The target was an ankyrin repeat domain-containing protein from Gammaproteobacteria.

Target sequence: MIGHKWKEYGFDRLFDAVLFSPELVPTMIKDEPELLKCENYAGETVLQFFSLEGKLDIVDLLLQCGAVADEWSIYFASEMGHLDVILMLFESGGVPNVRACKNAFMRSNPKKFKAKQMRKLFNSYGYEWRPKSLHEL

Starting antibody Fv, each chain numbered sequentially: VH: EVQLVQSGAEVKKPGSSVKVSCKASGGTFSSDLYSWVRQAPGQGLEWMGVINIVKSFTNYAQKFQGRVTITADESTSTAYMELSSLRSEDTAVYYCARTKKGIGGGFSWGQGTLVTVSS VL: NFMLTQPHSVSESPGKTVTISCTRSSGKFGFYYVQWYQQRPGSAPTTVIYENNKRPSGVPDRFSGSIDSSSNSASLTISGLKTEDEADYYCQSVDFDDALVVFGGGTKLTVL

In silico complex, binder last:
Amino acid sequence: MIGHKWKEYGFDRLFDAVLFSPELVPTMIKDEPELLKCENYAGETVLQFFSLEGKLDIVDLLLQCGAVADEWSIYFASEMGHLDVILMLFESGGVPNVRACKNAFMRSNPKKFKAKQMRKLFNSYGYEWRPKSLHEL
Amino acid sequence: EVQLVQSGAEVKKPGSSVKVSCKASGGTFSSDLYSWVRQAPGQGLEWMGVINIVKSFTNYAQKFQGRVTITADESTSTAYMELSSLRSEDTAVYYCARTKKGIGGGFSWGQGTLVTVSS
Amino acid sequence: NFMLTQPHSVSESPGKTVTISCTRSSGKFGFYYVQWYQQRPGSAPTTVIYENNKRPSGVPDRFSGSIDSSSNSASLTISGLKTEDEADYYCQSVDFDDALVVFGGGTKLTVL
């Protein structure tokens, strides 16, 4: 069995609710705060899942319900280049592993202007992300 | 296009262990999930477990819990499955399969590795 | 655990249409996607449908997938059947709470 993931359909119930019944989510989490920690079969929470998918409205809903903007959520949003989700996670107090986020994002060989946008976003929150070369300045 | 190349066929005695390798190319190794699936002769597909490499997280089907170990080596882009305490009913073709994390496509399959367990 | 139940075999003539069903045995059919795999004799499986109804590059559009929530089932539909479509077909889904990936028992498609 896996860690926290099976608190009586926990991941599945929250996953279904954020997609199809978002108005119920605040009450569900108030009644069962541990839903935010339930993991799927791959060890990912609902926040981490939708941070990877770039679903800004779902991420916002979860954060407003008390989800923690954890390092993995920021990592997955960074890997996929979801600037809007990363911004929201930072505004919620999330602290990135900057090197991990940079390495994950750069593996996709992003276009230069996208890489500049990511660097500027991290730098604006005080996180050191240096350009690879003078051409990126 | 992702390509998965598995190690060659093996013949094993009951009670021994086997370790099958799966080398990935044409994609980002650590960013995806790697599952192992087996197929006994004339039978269907049976999921054994998965590794989420970046999280160092493994999850095994109940049937194989305690006998299977799934690992990965990022430096060689290779996933491994080790099955211990082999029995004749473990005779099967063993497949590695790669999926994208999140809402993503289905499995990209390796060519399969026949493991025969006989005395 | 839940099971995905498929018919053992289906058959149809070239040029016709066949539908292969995949029914969940207990509980609500998964909240998550269904995948379909084709396996020709002696070969590894290949994906023909992912995320309920999406086709990988190179899979002809005569392959389609659907979900019927009223019957708690998924379907693979193959139109304009060709002899090369003769294969075994497996559905697959996940159950995150039980940490399971589940395959259906497989359906042998014969093209007469």

Every structure and outcome here was computed, and none was measured.

## Variant 1: heavy N59Y

With N59Y in heavy CDR-H2, predicted affinity decreased. Heavy Asn59 had hydrogen-bonded to the backbone of target Tyr41, whereas the tyrosine variant could not be placed reliably. A bulky ring probably could not reproduce that short polar link.

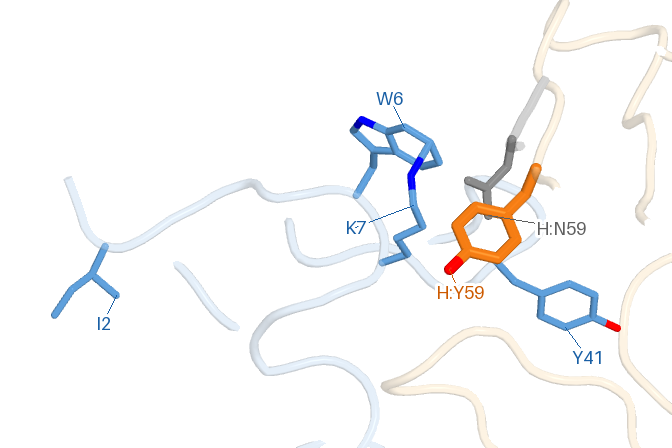
Heavy N59Y, with the old side chain gray, the new one orange, and target residues including Trp6 and Tyr41 blue. In every panel, a dashed line is a polar contact in that particular model; some don't hold up in repeat predictions, and the text doesn't count them.

## Variant 2: light F31L

F31L in light CDR-L1 left predicted affinity about level. Phenylalanine had rested against target Asp16; leucine touched both Asp16 and Phe15, and CDR-L3 gained contacts too. These additions brought no clear benefit, so the starting design remained the incumbent.

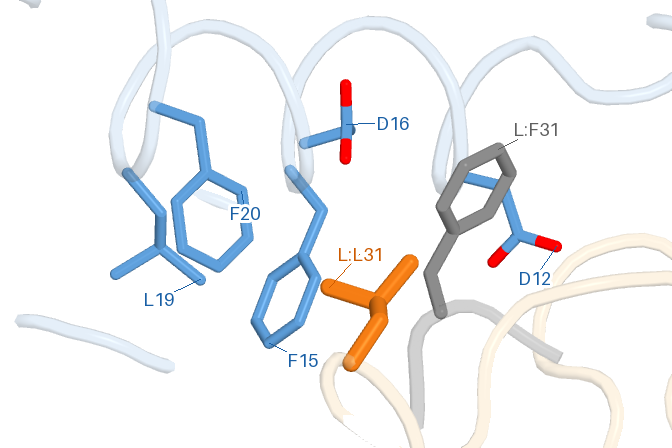
Light F31L beside target Phe15, Asp16 and Phe20.

## Variant 3: light G30R

Next door, light G30R came out ahead in the prediction and became the incumbent. Glycine had made no lasting contact. Arginine formed a salt bridge with target Asp16 and lay against Phe20, while light Ala99 picked up target Tyr41. A long, positively charged side chain plausibly suited this pairing of an acid and an aromatic ring.

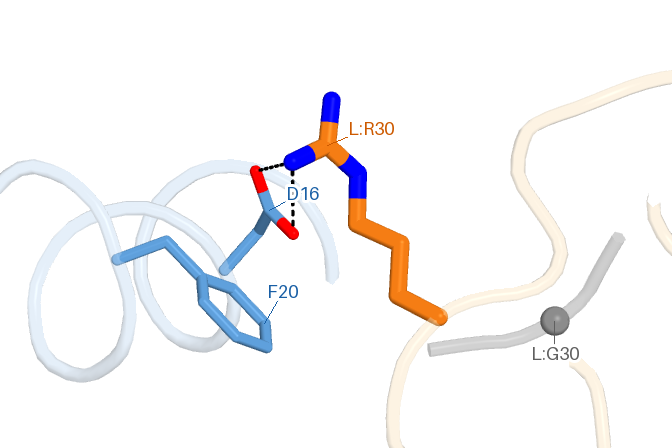
Light G30R with target Asp16 and Phe20, the old binder overlaid on the new pose.

## Variant 4: heavy F57H

F57H in heavy CDR-H2 fell behind the incumbent in the prediction. Both rings sat against target Ala42 and Gly43, so the contacts alone did not explain the decrease. Perhaps the smaller, more polar histidine covered this loop less well.

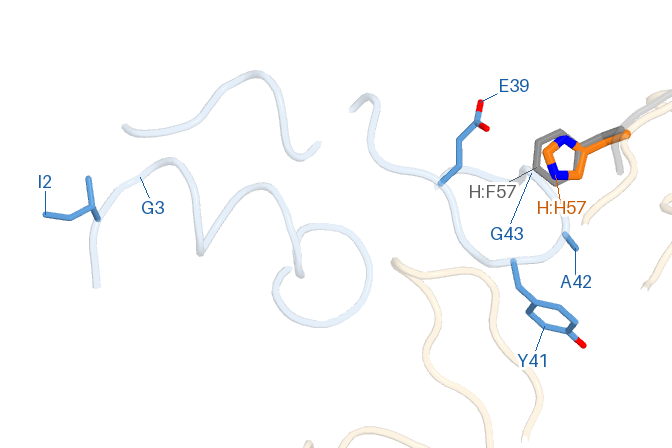
Heavy F57H near target Tyr41, Ala42 and Gly43.

## Variant 5: heavy V54A

Predicted affinity decreased sharply with heavy V54A, also in CDR-H2. Valine had nestled against target Trp72 and Tyr75; with alanine, no dependable complex emerged. A lone methyl group may have been too short to engage that helical surface.

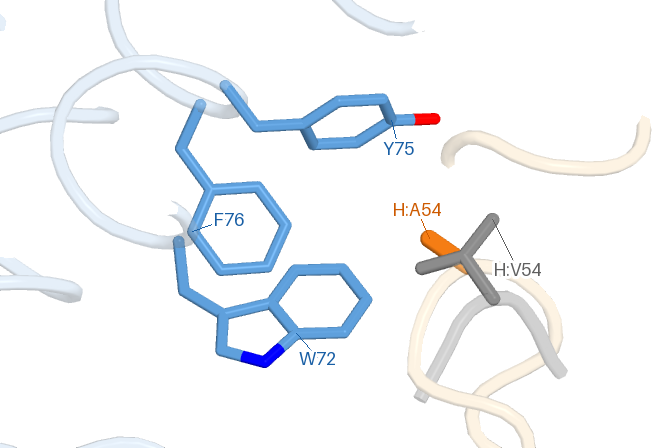
Heavy V54A facing target Trp72, Tyr75 and Phe76.

## Variant 6: light D97Q

D97Q in light CDR-L3 made little difference to the prediction and was not kept. Aspartate had only grazed target Asp12. Glutamine leaned on target Tyr9, and light Val94 gained contact with target Tyr41. Removing an acid near another acid can relieve repulsion, but here there may have been little to relieve.

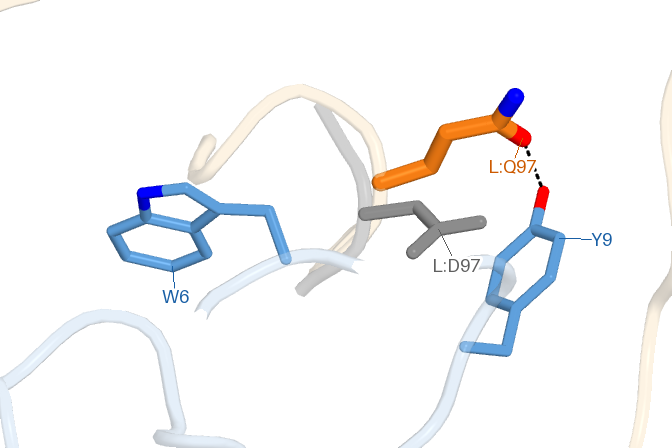
Light D97Q with target Trp6 and Tyr9, the old binder overlaid on the new pose.

## Variant 7: light V101F

Light V101F, further along CDR-L3, came out far behind in the prediction. Valine had packed against target Tyr41, and the phenylalanine variant had no trustworthy placement. Both antibody chains already surrounded that tyrosine, so there was probably no room for another ring.

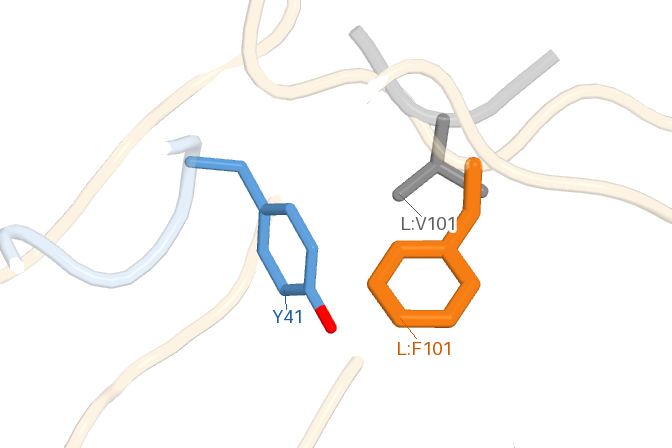
Light V101F next to target Tyr41.

## Variant 8: heavy L33I

L33I in heavy CDR-H1 brought a large decrease in predicted affinity. Leucine had touched target Ala42, while isoleucine left the binding arrangement uncertain. The two are equal in size, but isoleucine branches nearer the backbone, which suggested that shape mattered here.

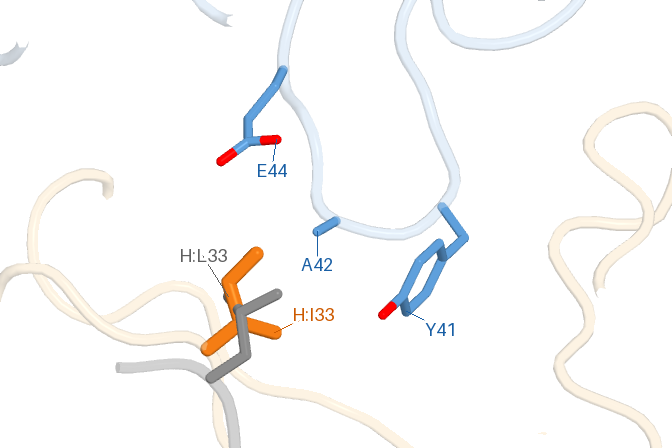
Heavy L33I alongside target Tyr41, Ala42 and Glu44.

## Variant 9: heavy I103Y

With I103Y in heavy CDR-H3, predicted affinity increased greatly, and the substitution joined light G30R in the incumbent. Tyrosine kept isoleucine's packing against target Phe49 and Glu53, along with the backbone hydrogen bond to Glu53, and also reached Phe15. The larger ring likely filled this aromatic patch better.

Contacts shifted elsewhere too. Heavy Lys101 gained a salt bridge to target Glu79, while hydrogen bonds from heavy Ser31 to target Glu79 and from heavy Asn52 to target Glu44 disappeared.

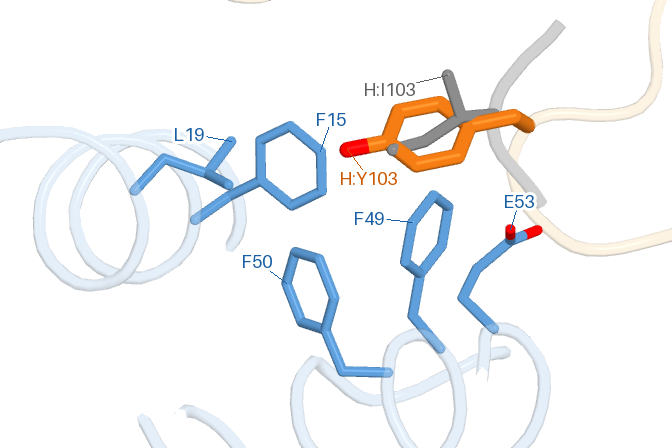
Heavy I103Y among target Phe15, Phe49, Phe50 and Glu53.

## Variant 10: heavy G102N

The neighbouring substitution, heavy G102N, landed far behind the incumbent in the prediction. The glycine backbone had hydrogen-bonded to target Glu44; with asparagine, the complex could not be modelled with confidence. A side chain may have crowded this close approach or disturbed a loop shape that glycine allowed.

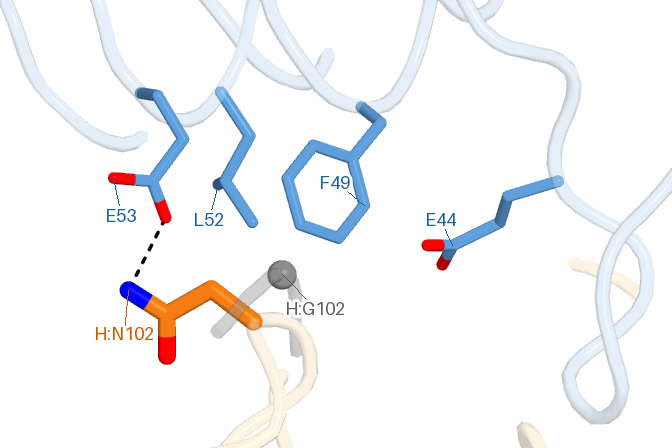
Heavy G102N near target Glu44, Phe49, Leu52 and Glu53.

## Variant 11: light A99K

A99K in light CDR-L3 increased predicted affinity and was carried forward. In the incumbent, alanine had held no persistent contact. Lysine lay along target Tyr41 and hydrogen-bonded to the backbone of Glu39, while heavy Ser31 gained hydrogen bonds to target Glu79 and Arg107. Lysine apparently offered both a hydrocarbon stem for the ring and the reach to find a carbonyl.

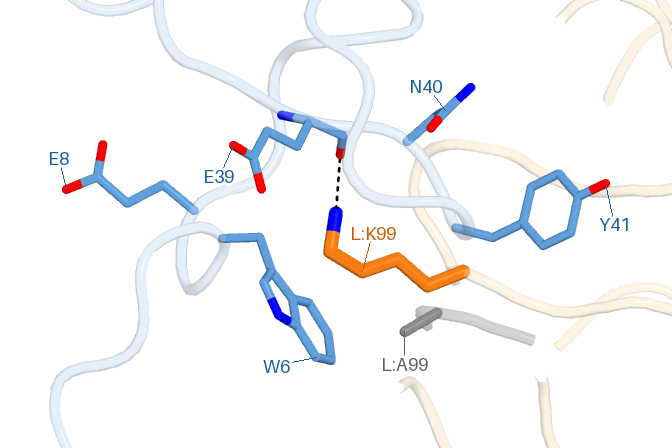
Light A99K beside target Glu39, Asn40 and Tyr41.

## Variant 12: light D98T

The prediction hardly moved with light D98T in CDR-L3, and the incumbent stayed. Aspartate had merely brushed target Tyr9, and threonine found no consistent partner, although light Tyr32 gained packing against target Asp12. Neither side chain seemed to contribute much at this position.

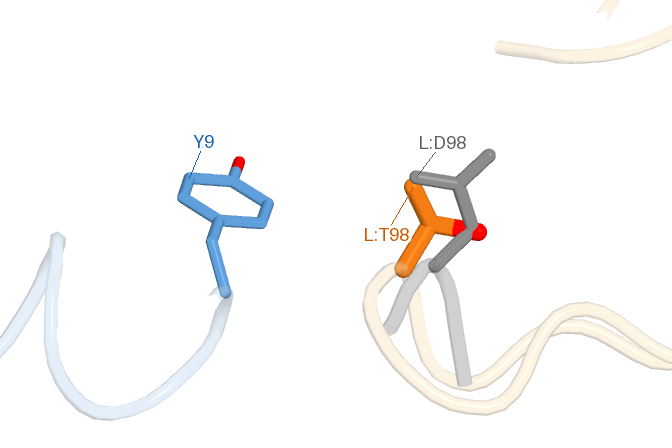
Light D98T with target Tyr9.

## Variant 13: light F31I

Light F31I in CDR-L1 roughly tied in the prediction and was not adopted. Like phenylalanine, isoleucine contacted target Phe15, Asp16 and Phe20. Light Tyr32 gained packing against target Asp12, but heavy Gly102 lost its bond to target Glu44, and light Phe96 lost touch with target Phe49. Together with the leucine result, this suggested a position tolerant of different hydrophobic shapes.

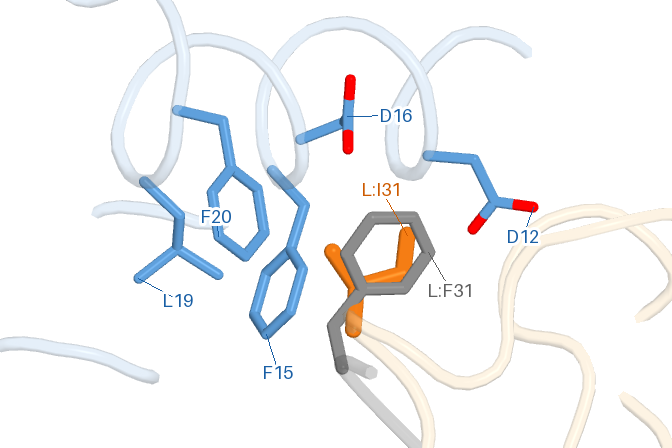
Light F31I facing target Phe15, Asp16 and Phe20.

## Variant 14: heavy V54D

Predicted affinity was essentially unchanged by V54D in heavy CDR-H2, so valine stayed. It had packed against target Trp72 and Tyr75. Aspartate lost Trp72 but kept Tyr75, hydrogen-bonded to it, and formed a salt bridge with target Arg107, while sitting near the like-charged Glu79. The polar gains may have offset the repulsion and lost packing, a compensation unavailable to alanine.

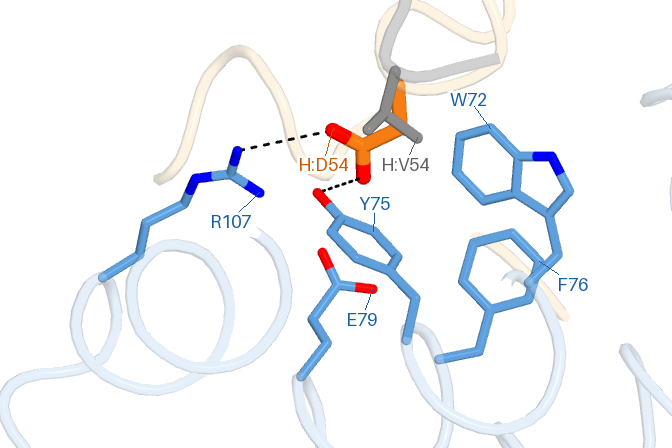
Heavy V54D among target Trp72, Tyr75, Glu79 and Arg107.

## The resulting design

The best design combined light G30R + heavy I103Y + light A99K. It came out far ahead of the start in the prediction, with a confidently modelled interface.

Final sequence: VH: EVQLVQSGAEVKKPGSSVKVSCKASGGTFSSDLYSWVRQAPGQGLEWMGVINIVKSFTNYAQKFQGRVTITADESTSTAYMELSSLRSEDTAVYYCARTKKGYGGGFSWGQGTLVTVSS VL: NFMLTQPHSVSESPGKTVTISCTRSSGKFRFYYVQWYQQRPGSAPTTVIYENNKRPSGVPDRFSGSIDSSSNSASLTISGLKTEDEADYYCQSVDFDDKLVVFGGGTKLTVL

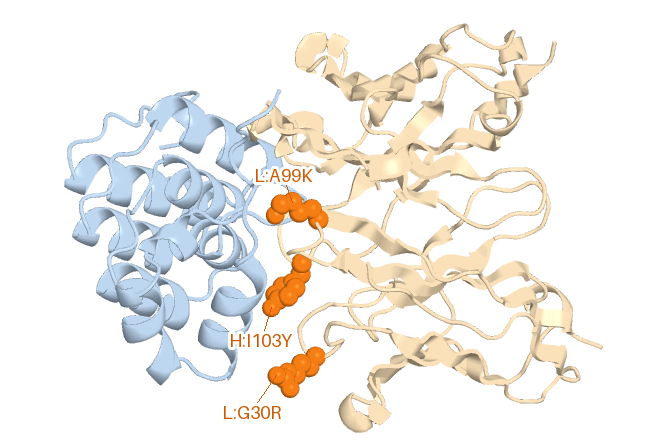
The whole final complex, with the target pale blue, the binder pale orange, and side chains that differ from the start as orange spheres.

## What this target wanted

The predictions favored a close fit around the target loop from Glu39 to Glu44. Target Tyr41 was surrounded by heavy Val50 and light Val94, Phe96, Lys99 and Val101. Heavy Leu33 and Phe57 covered target Ala42, while heavy Asn52, Lys55 and Asn59 hydrogen-bonded to the loop's backbone.

Predicted gains came from side chains that reached further: an aromatic at heavy 103 for target Phe15 and Phe49, and long, basic residues at light 30, for target Asp16 and Phe20, and at light 99, for target Tyr41 and the Glu39 backbone. Light 31 accepted several hydrophobic residues, and heavy 54 accepted either valine's packing or aspartate's polar bonds.

The predictions argued against adding bulk at heavy 59, heavy 102 or light 101, moving the branch point at heavy 33, putting histidine at heavy 57, or trimming heavy 54 to alanine. Overall, they favored preserving the snug contacts around the target loop and extending side chains where an unused partner lay within reach.